The target was an arthropod ATP-dependent DNA helicase, possibly a single domain of it: MFCIVRRETLNPILQMTEEIYNETLIMIEDMCLLIANKVLSCLGMTAPNRHMHDALNHELQREQQYDIEALAETVRTNVPQLNQQQRIAYDTLIEAVNSGSGGIYFLDAPGGTGKTFLISLLLARIRSRNDVALALASSGIAATLLEGGRTAHSALKLPLNMQITETPICNIAKNSAMAKILQVCKLIVWDECTMAHKRSLEALDRTLKDLRDNHNIFGGAMILLSGDFRQTLPVIPDQLLLMN

The starting design was a 93-residue minibinder: NDDDEKREKFKFYLIQIIFNNLIPLTTRLLEIKIILRHMDDDDKEIKKELRKELKEIKKRIRKYLGALRIVFLSDDDDELDAVREFLEEEAQN

The predicted pose of the binder on its target:
Amino acid sequence: MFCIVRRETLNPILQMTEEIYNETLIMIEDMCLLIANKVLSCLGMTAPNRHMHDALNHELQREQQYDIEALAETVRTNVPQLNQQQRIAYDTLIEAVNSGSGGIYFLDAPGGTGKTFLISLLLARIRSRNDVALALASSGIAATLLEGGRTAHSALKLPLNMQITETPICNIAKNSAMAKILQVCKLIVWDECTMAHKRSLEALDRTLKDLRDNHNIFGGAMILLSGDFRQTLPVIPDQLLLMN
Amino acid sequence: NDDDEKREKFKFYLIQIIFNNLIPLTTRLLEIKIILRHMDDDDKEIKKELRKELKEIKKRIRKYLGALRIVFLSDDDDELDAVREFLEEEAQN
Repeated sequence: MFCIVRRETLNPILQMTEEIYNETLIMIEDMCLLIANKVLSCLGMTAPNRHMHDALNHELQREQQYDIEALAETVRTNVPQLNQQQRIAYDTLIEAVNSGSGGIYFLDAPGGTGKTFLISLLLARIRSRNDVALALASSGIAATLLEGGRTAHSALKLPLNMQITETPICNIAKNSAMAKILQVCKLIVWDECTMAHKRSLEALDRTLKDLRDNHNIFGGAMILLSGDFRQTLPVIPDQLLLMN
Repeated sequence: NDDDEKREKFKFYLIQIIFNNLIPLTTRLLEIKIILRHMDDDDKEIKKELRKELKEIKKRIRKYLGALRIVFLSDDDDELDAVREFLEEEAQN
């Protein structure tokens, strides 16, 4: 009985093979759009069905369980492997998390510099202490590279008409699981965040202020924005952390 | 011109190879994430092996995404040929 119920739970996942393949194509297409403004049909592939996306994202957003001991071991073995700049960024961000003071932090690093490794280690550290961290990314592939990562649009229920909405907010109900995560999380990471996401950050700011009943920027939450920034940032940071 | 046309054909060829590798890797990554979310605590040894596989898949995806970025953005024939060599080496592994 006990094992049969668990196998039946896994059967619907196996029947989602078409939906998983379609989500794969969406993630690859989003990266192609980000890098080169190209859709898969221009690159010799079938265009994905983006209406399927919501069903699979809901399934991936089901309650996640972390192995705290495994995460703690990952932290112990991998923190010594950080180079000098990575270690300074790690220590600065962990100290900020532990202080609970909030703030806006930027991690400005080109791809291939160990940015994802550092972010993954921060998430592992926070989660190994049985704390909540929210991992967001602007593309589906970047989100899948982070443990428990989600696209910002899907996770935050961003409105479709942000350009014409005077005061955009996230479509997150106050009694939802995401609302509870936003209220208690120690860190929100948003990888691949650029000026194109300024309206999305404004929506998050308004939503966090409301959910936390706190008029400070982002409701007093600690936000880590990550990307390859030049001179223009989507918000004014409290600290800018640079990795070469 | 003729060199530009040859370069674009070569880029398209490299992109097809990259996609042929990225698609199954990304699909398996999603499958593992879903399986781990629904697995029983009693299956700790299986979870450990799946997390190890997930870590290796993420490493491979990052390499192919780096190659894809070069193919999209570079007009340097030496860089594009280095991508071809990378893809041939990965196919042997």

The site was largely helical. Target Ile20, Tyr21, Thr24, Leu25 and Met27 faced the binder's first helix, which also reached target Thr144. The second helix lay against target Met31, Ile35, Ile141 and Leu145, and both helices met target Leu43. All structures and binding effects described here were computed, and none was measured.

In the model, L30A with L73F left the binder far worse at binding the target. Binder Leu30, in the first helix, had packed against target Ile20, Glu23 and Met27, and Leu73, in the second, against target Ile35. The variant had no reliable bound structure. Alanine may have left a cavity, or phenylalanine may have crowded Ile35, but the two effects could not be separated.

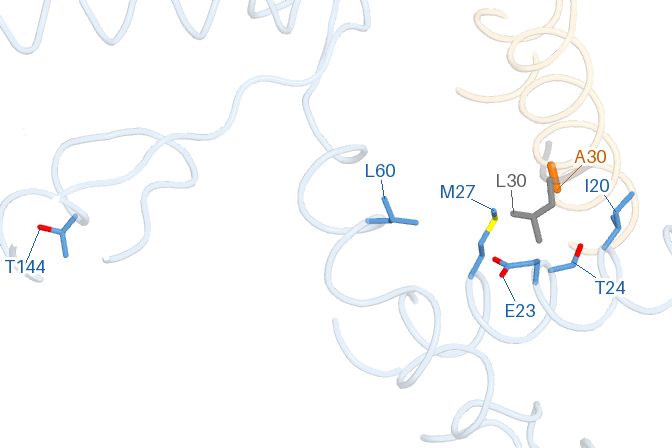
L30A near target Ile20, Glu23 and Met27, with the old side chain gray, the new one orange and target residues blue. Dashes in these pictures mark polar contacts in a single prediction; only those that persist from model to model count as bonds in the text.

E31I with H38W seemed to hurt predicted binding. Both swaps lay in the first helix. Isoleucine kept the contact that binder Glu31 had made with target Ile20. His38 had only grazed target Thr9 and Glu59, and tryptophan found no lasting partner. Binder Ile34 also lost its contact with target Ile13, so the added hydrophobic bulk may have disturbed neighboring packing.

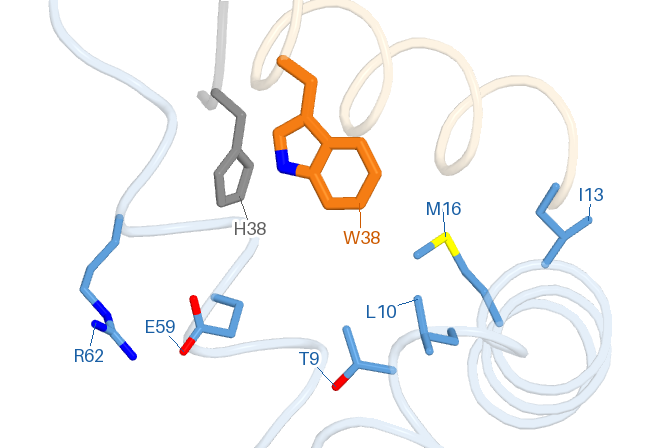
H38W with target Thr9, Ile13 and Glu59.

The computed verdict on L30A with R51Q was strongly detrimental, and the binder could not be placed with confidence. Binder Arg51, in the second helix, had made no consistent contact with the target. Suspicion therefore fell on the recurring L30A, which removed most of the side chain lying against target Ile20 and Met27, although it was never tested alone.

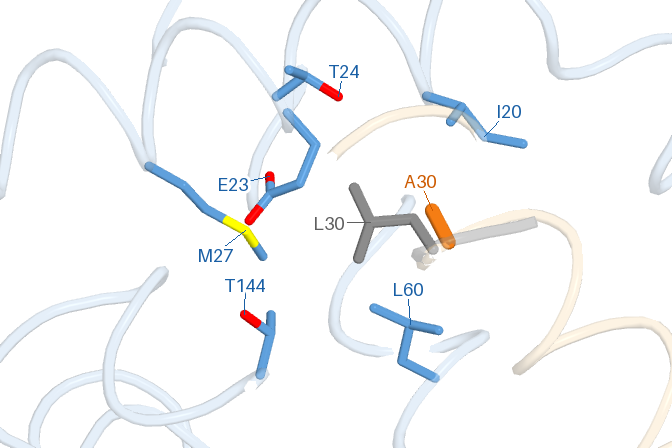
L30A, laid onto the earlier design's pose, with target Ile20, Glu23 and Met27.

L30K with H38F sharply impaired modelled binding, again leaving no dependable structure. Lysine put a charge where binder Leu30 had met a partly nonpolar surface, and any attraction to target Glu23 apparently did not compensate. Phenylalanine replaced the peripheral binder His38 and could also have contributed. The starting sequence remained the working design.

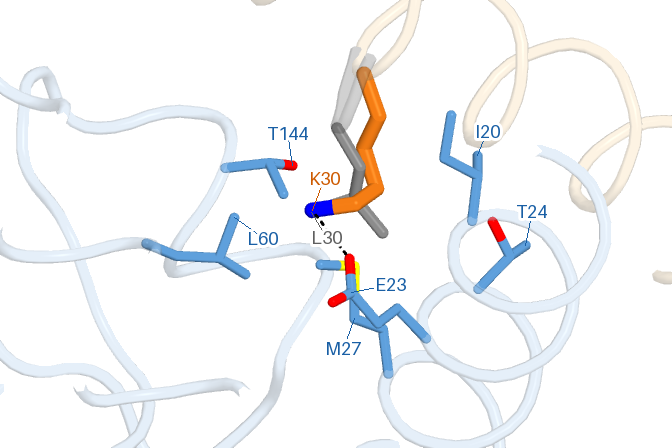
L30K beside target Ile20, Glu23 and Met27.

With K33A and F72H, predicted affinity fell far below that of the working design. Binder Lys33, in the first helix, had hydrogen-bonded to the backbone of target Thr144, which an alanine side chain cannot do. Binder Phe72, in the second, had rested on target Cys32, Ile35, Ala36 and Leu43, a nonpolar patch probably less suited to the smaller, more polar histidine. No trustworthy complex emerged, and either swap could have been responsible.

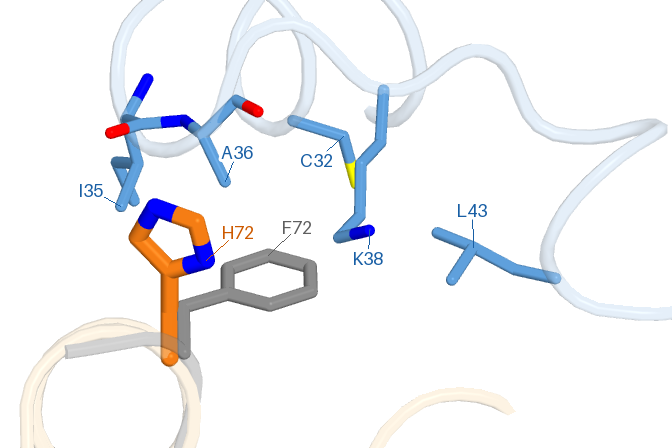
F72H, laid onto the earlier design's pose, with target Cys32, Ile35, Ala36 and Leu43.

In the model, L22I with I61V left the binder no better or worse at binding. Binder residue 22, in the first helix, only brushed target Ile28 as either leucine or isoleucine. In the second helix, valine preserved the packing of Ile61 against target Leu145. These conservative swaps kept both the chemistry and the contacts, and were not carried forward.

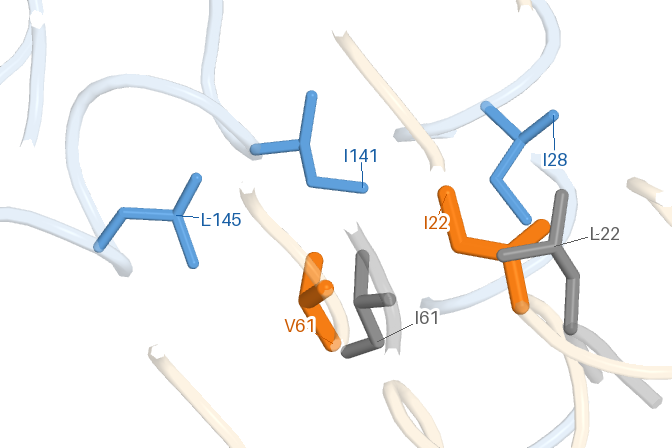
I61V and L22I with target Ile28, Ile141 and Leu145.

F19I with T27M seemed to help predicted binding, and this variant became the working design. Both positions lay in the first helix. Binder Phe19 had touched target Ile28, Cys32, Leu40, Leu43 and Met45. The smaller isoleucine kept only Ile28 and Met45, while binder Ile15 picked up Leu43. Methionine gave up the hydrogen bond from binder Thr27 to target Thr24 but packed across Ile20, Tyr21 and Thr24. Binder Glu31 lost its contact with target Ile20, as did binder Arg37 with target Arg62. Broader nonpolar coverage by methionine was a plausible source of the gain, but neither swap was isolated.

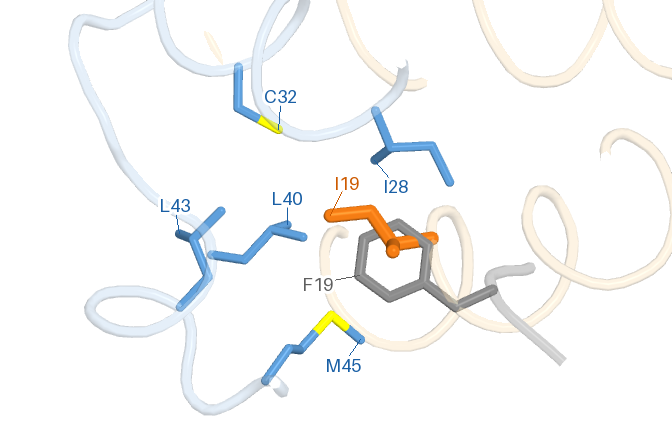
F19I among target Ile28, Cys32, Leu40, Leu43 and Met45.

The computed verdict on F12L with L29M was beneficial, and both first-helix swaps joined the working design. Binder Leu12 packed against target Leu43, as phenylalanine had, and binder Met29 against target Thr144, as leucine had. The more flexible side chains may have fitted these surfaces better, but the unchanged partners did not explain the improvement.

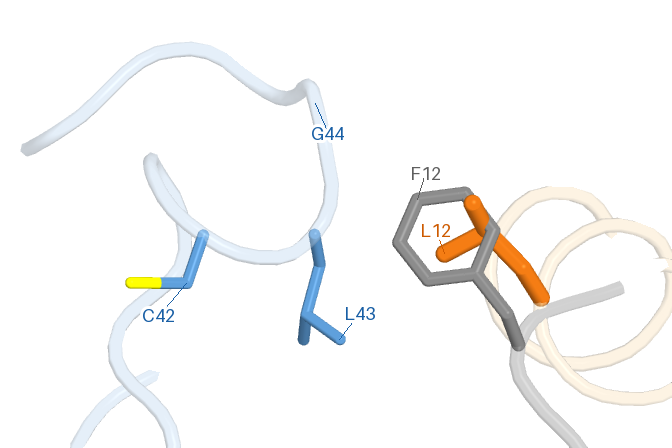
F12L with target Cys42, Leu43 and Gly44.

D43N with L65T did not move modelled binding, and neither was kept. Binder residue 43 sat in a loop and made no sustained target contact in either form. In the second helix, binder Leu65 had reached target Met31 and Ile141, whereas the shorter threonine reached only Met31. New contacts from binder Thr26 to target Met27 and from binder Arg37 to target Gln64 may have offset that loss.

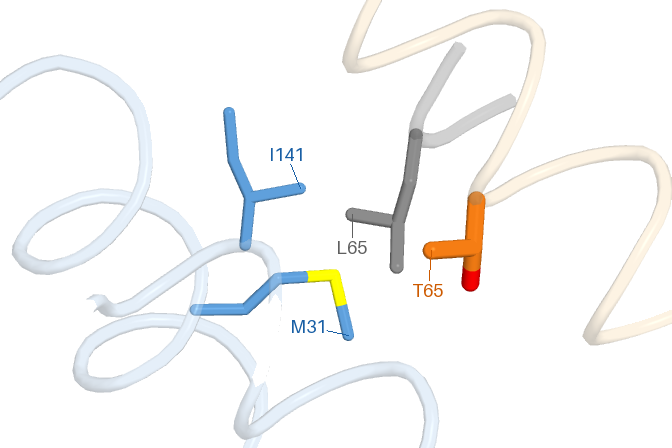
L65T with target Met31 and Ile141.

With I23L and M27L, predicted affinity diminished relative to the working design. Binder Ile23, in the first helix, had packed against target Tyr21, Thr24 and Leu25, but leucine met Leu25 and Ile28 instead. At binder position 27, leucine kept target Ile20 and lost Tyr21 and Thr24. Binder Arg37 also came close to the like-charged target Arg62, while binder Leu68 gained a contact with target Ile35. Both swaps preserved hydrophobicity yet withdrew from Tyr21 and Thr24, suggesting that shape and reach mattered here.

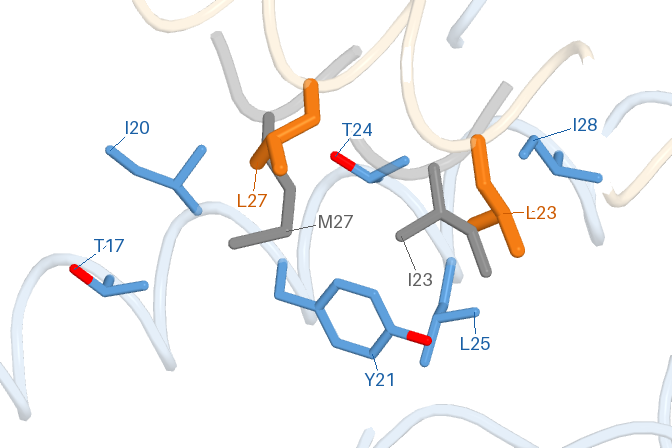
I23L and M27L with target Ile20, Tyr21, Thr24, Leu25 and Ile28.

In the model, M39E with R62Y left binding about where it had been. Binder residue 39, in a loop, had no regular partner as methionine or glutamate. Binder Arg62, in the second helix, had lightly touched target Thr116 and Leu145, and tyrosine held neither. The binder shifted on the target, but these positions had probably contributed little, and the working design stood.

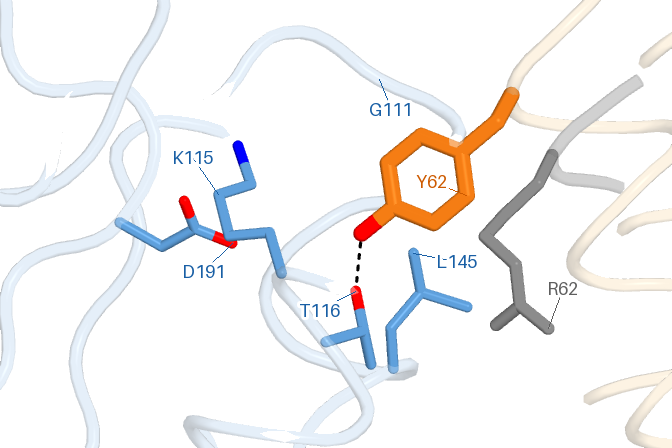
R62Y near target Lys115, Thr116 and Leu145.

I35E with R37Y seemed neutral for predicted binding and was set aside. Both swaps lay near the end of the first helix. Binder Ile35 had packed against target Thr9 and Ile13, contacts that the charged glutamate did not maintain. Tyrosine kept the packing of binder Arg37 against target Arg62 and Glu63 and added a hydrogen bond to Arg62. A loss and a gain may have cancelled, or both may have been minor.

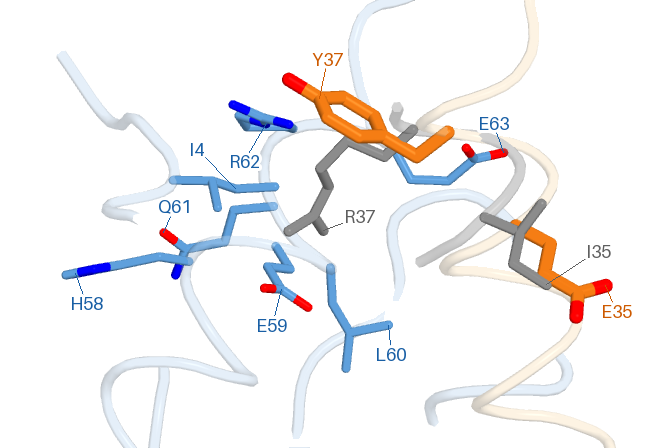
R37Y and I35E with target Glu59, Arg62 and Glu63.

The computed effect of E31Q with D43M was inconsequential, leaving the working design unchanged. Binder Glu31, which by then rested against target Ile13, became a glutamine that only skimmed Ile20. Methionine at binder loop position 43 made no steady contact, like aspartate and asparagine before it. Neither negative charge appeared important to the interface.

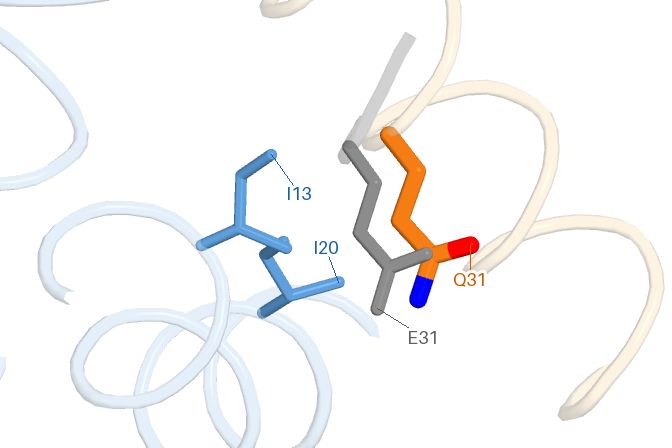
E31Q with target Ile13 and Ile20.

L30N with R37E did not appreciably move modelled binding and was not adopted. Asparagine exchanged the packing of binder Leu30 against target Ile20, Glu23 and Met27 for a hydrogen bond to Thr24, and glutamate lost the contacts of binder Arg37 with target Arg62 and Glu63. The binder repositioned, bringing its Thr26 against target Met27. Binder Ile23 lost target Thr24, and binder Met29 and Lys33 both lost target Thr144. Leucine was thus not indispensable at position 30. The new hydrogen bond, or the swaps adopted since alanine and lysine were tried, may have made its loss tolerable.

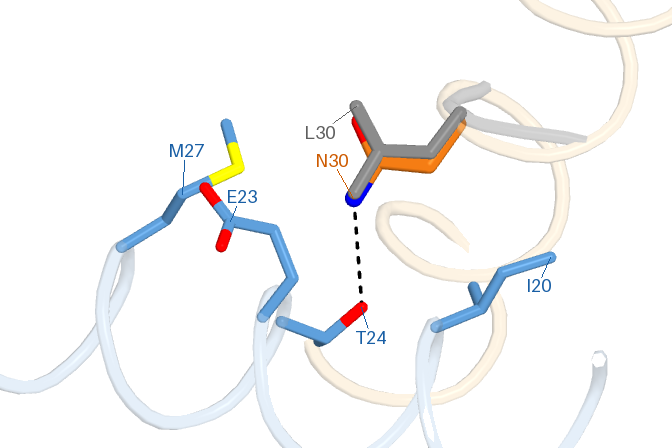
L30N, with the old binder laid onto the new pose, beside target Ile20, Glu23, Thr24 and Met27.

With I34Y and R62M, predicted affinity stayed near that of the working design, which was retained. Binder Ile34, in the first helix, had packed against target Ile20, whereas the larger tyrosine met Met16. Methionine at binder position 62 turned a glancing contact with target Leu145 into nonpolar packing. The binder shifted, apparently trading contacts without a net gain.

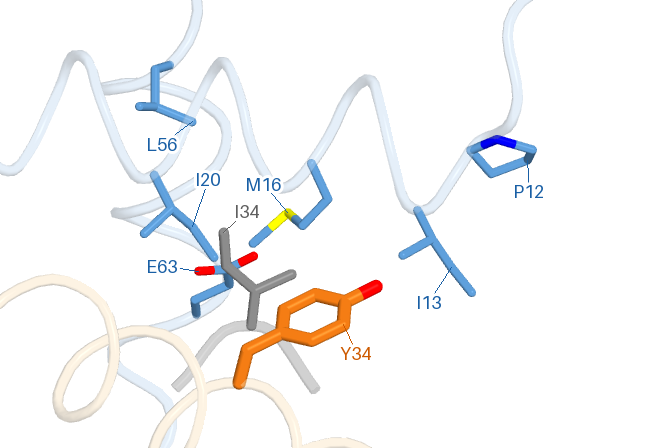
I34Y with target Ile13, Met16 and Ile20.

The best design overall carried F12L, F19I, T27M and L29M. It was predicted to bind far better than the start, with a confidently modelled interface, and its sequence was: NDDDEKREKFKLYLIQIIINNLIPLTMRMLEIKIILRHMDDDDKEIKKELRKELKEIKKRIRKYLGALRIVFLSDDDDELDAVREFLEEEAQN

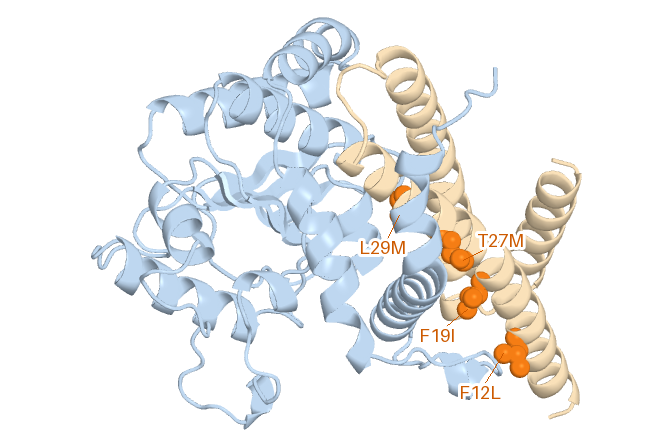
The final complex, with the target pale blue, the binder pale orange and side chains that differ from the start as orange spheres.

The predictions favored a largely nonpolar first helix fitted closely to the target. Branched Ile23 and long, flexible Met27 on the binder covered target Ile20, Tyr21, Thr24 and Leu25, and changing both to leucine was unfavorable. Aliphatic binder Leu12, Ile15 and Ile19 served the patch formed by target Ile28, Leu43 and Met45, with binder Met29 against target Thr144. Leucine was the safest choice at binder position 30, where alanine and lysine appeared only in much poorer variants and asparagine was tolerated in a shifted arrangement.

The predictions also favored keeping aromatic binder Phe72 on the nonpolar patch around target Ile35, with Leu73 beside it, and a hydrogen-bond donor such as binder Lys33 for the backbone of target Thr144. Binder Gln16 and His38 supplied further hydrogen bonds, to the backbone of target Leu43 and to target Glu59, and large aromatics at position 38 appeared only in poorer variants. Swaps at binder positions 35, 37, 39, 43 and 62 made little predicted difference. Because every variant combined two swaps, these preferences for individual positions remained inferences.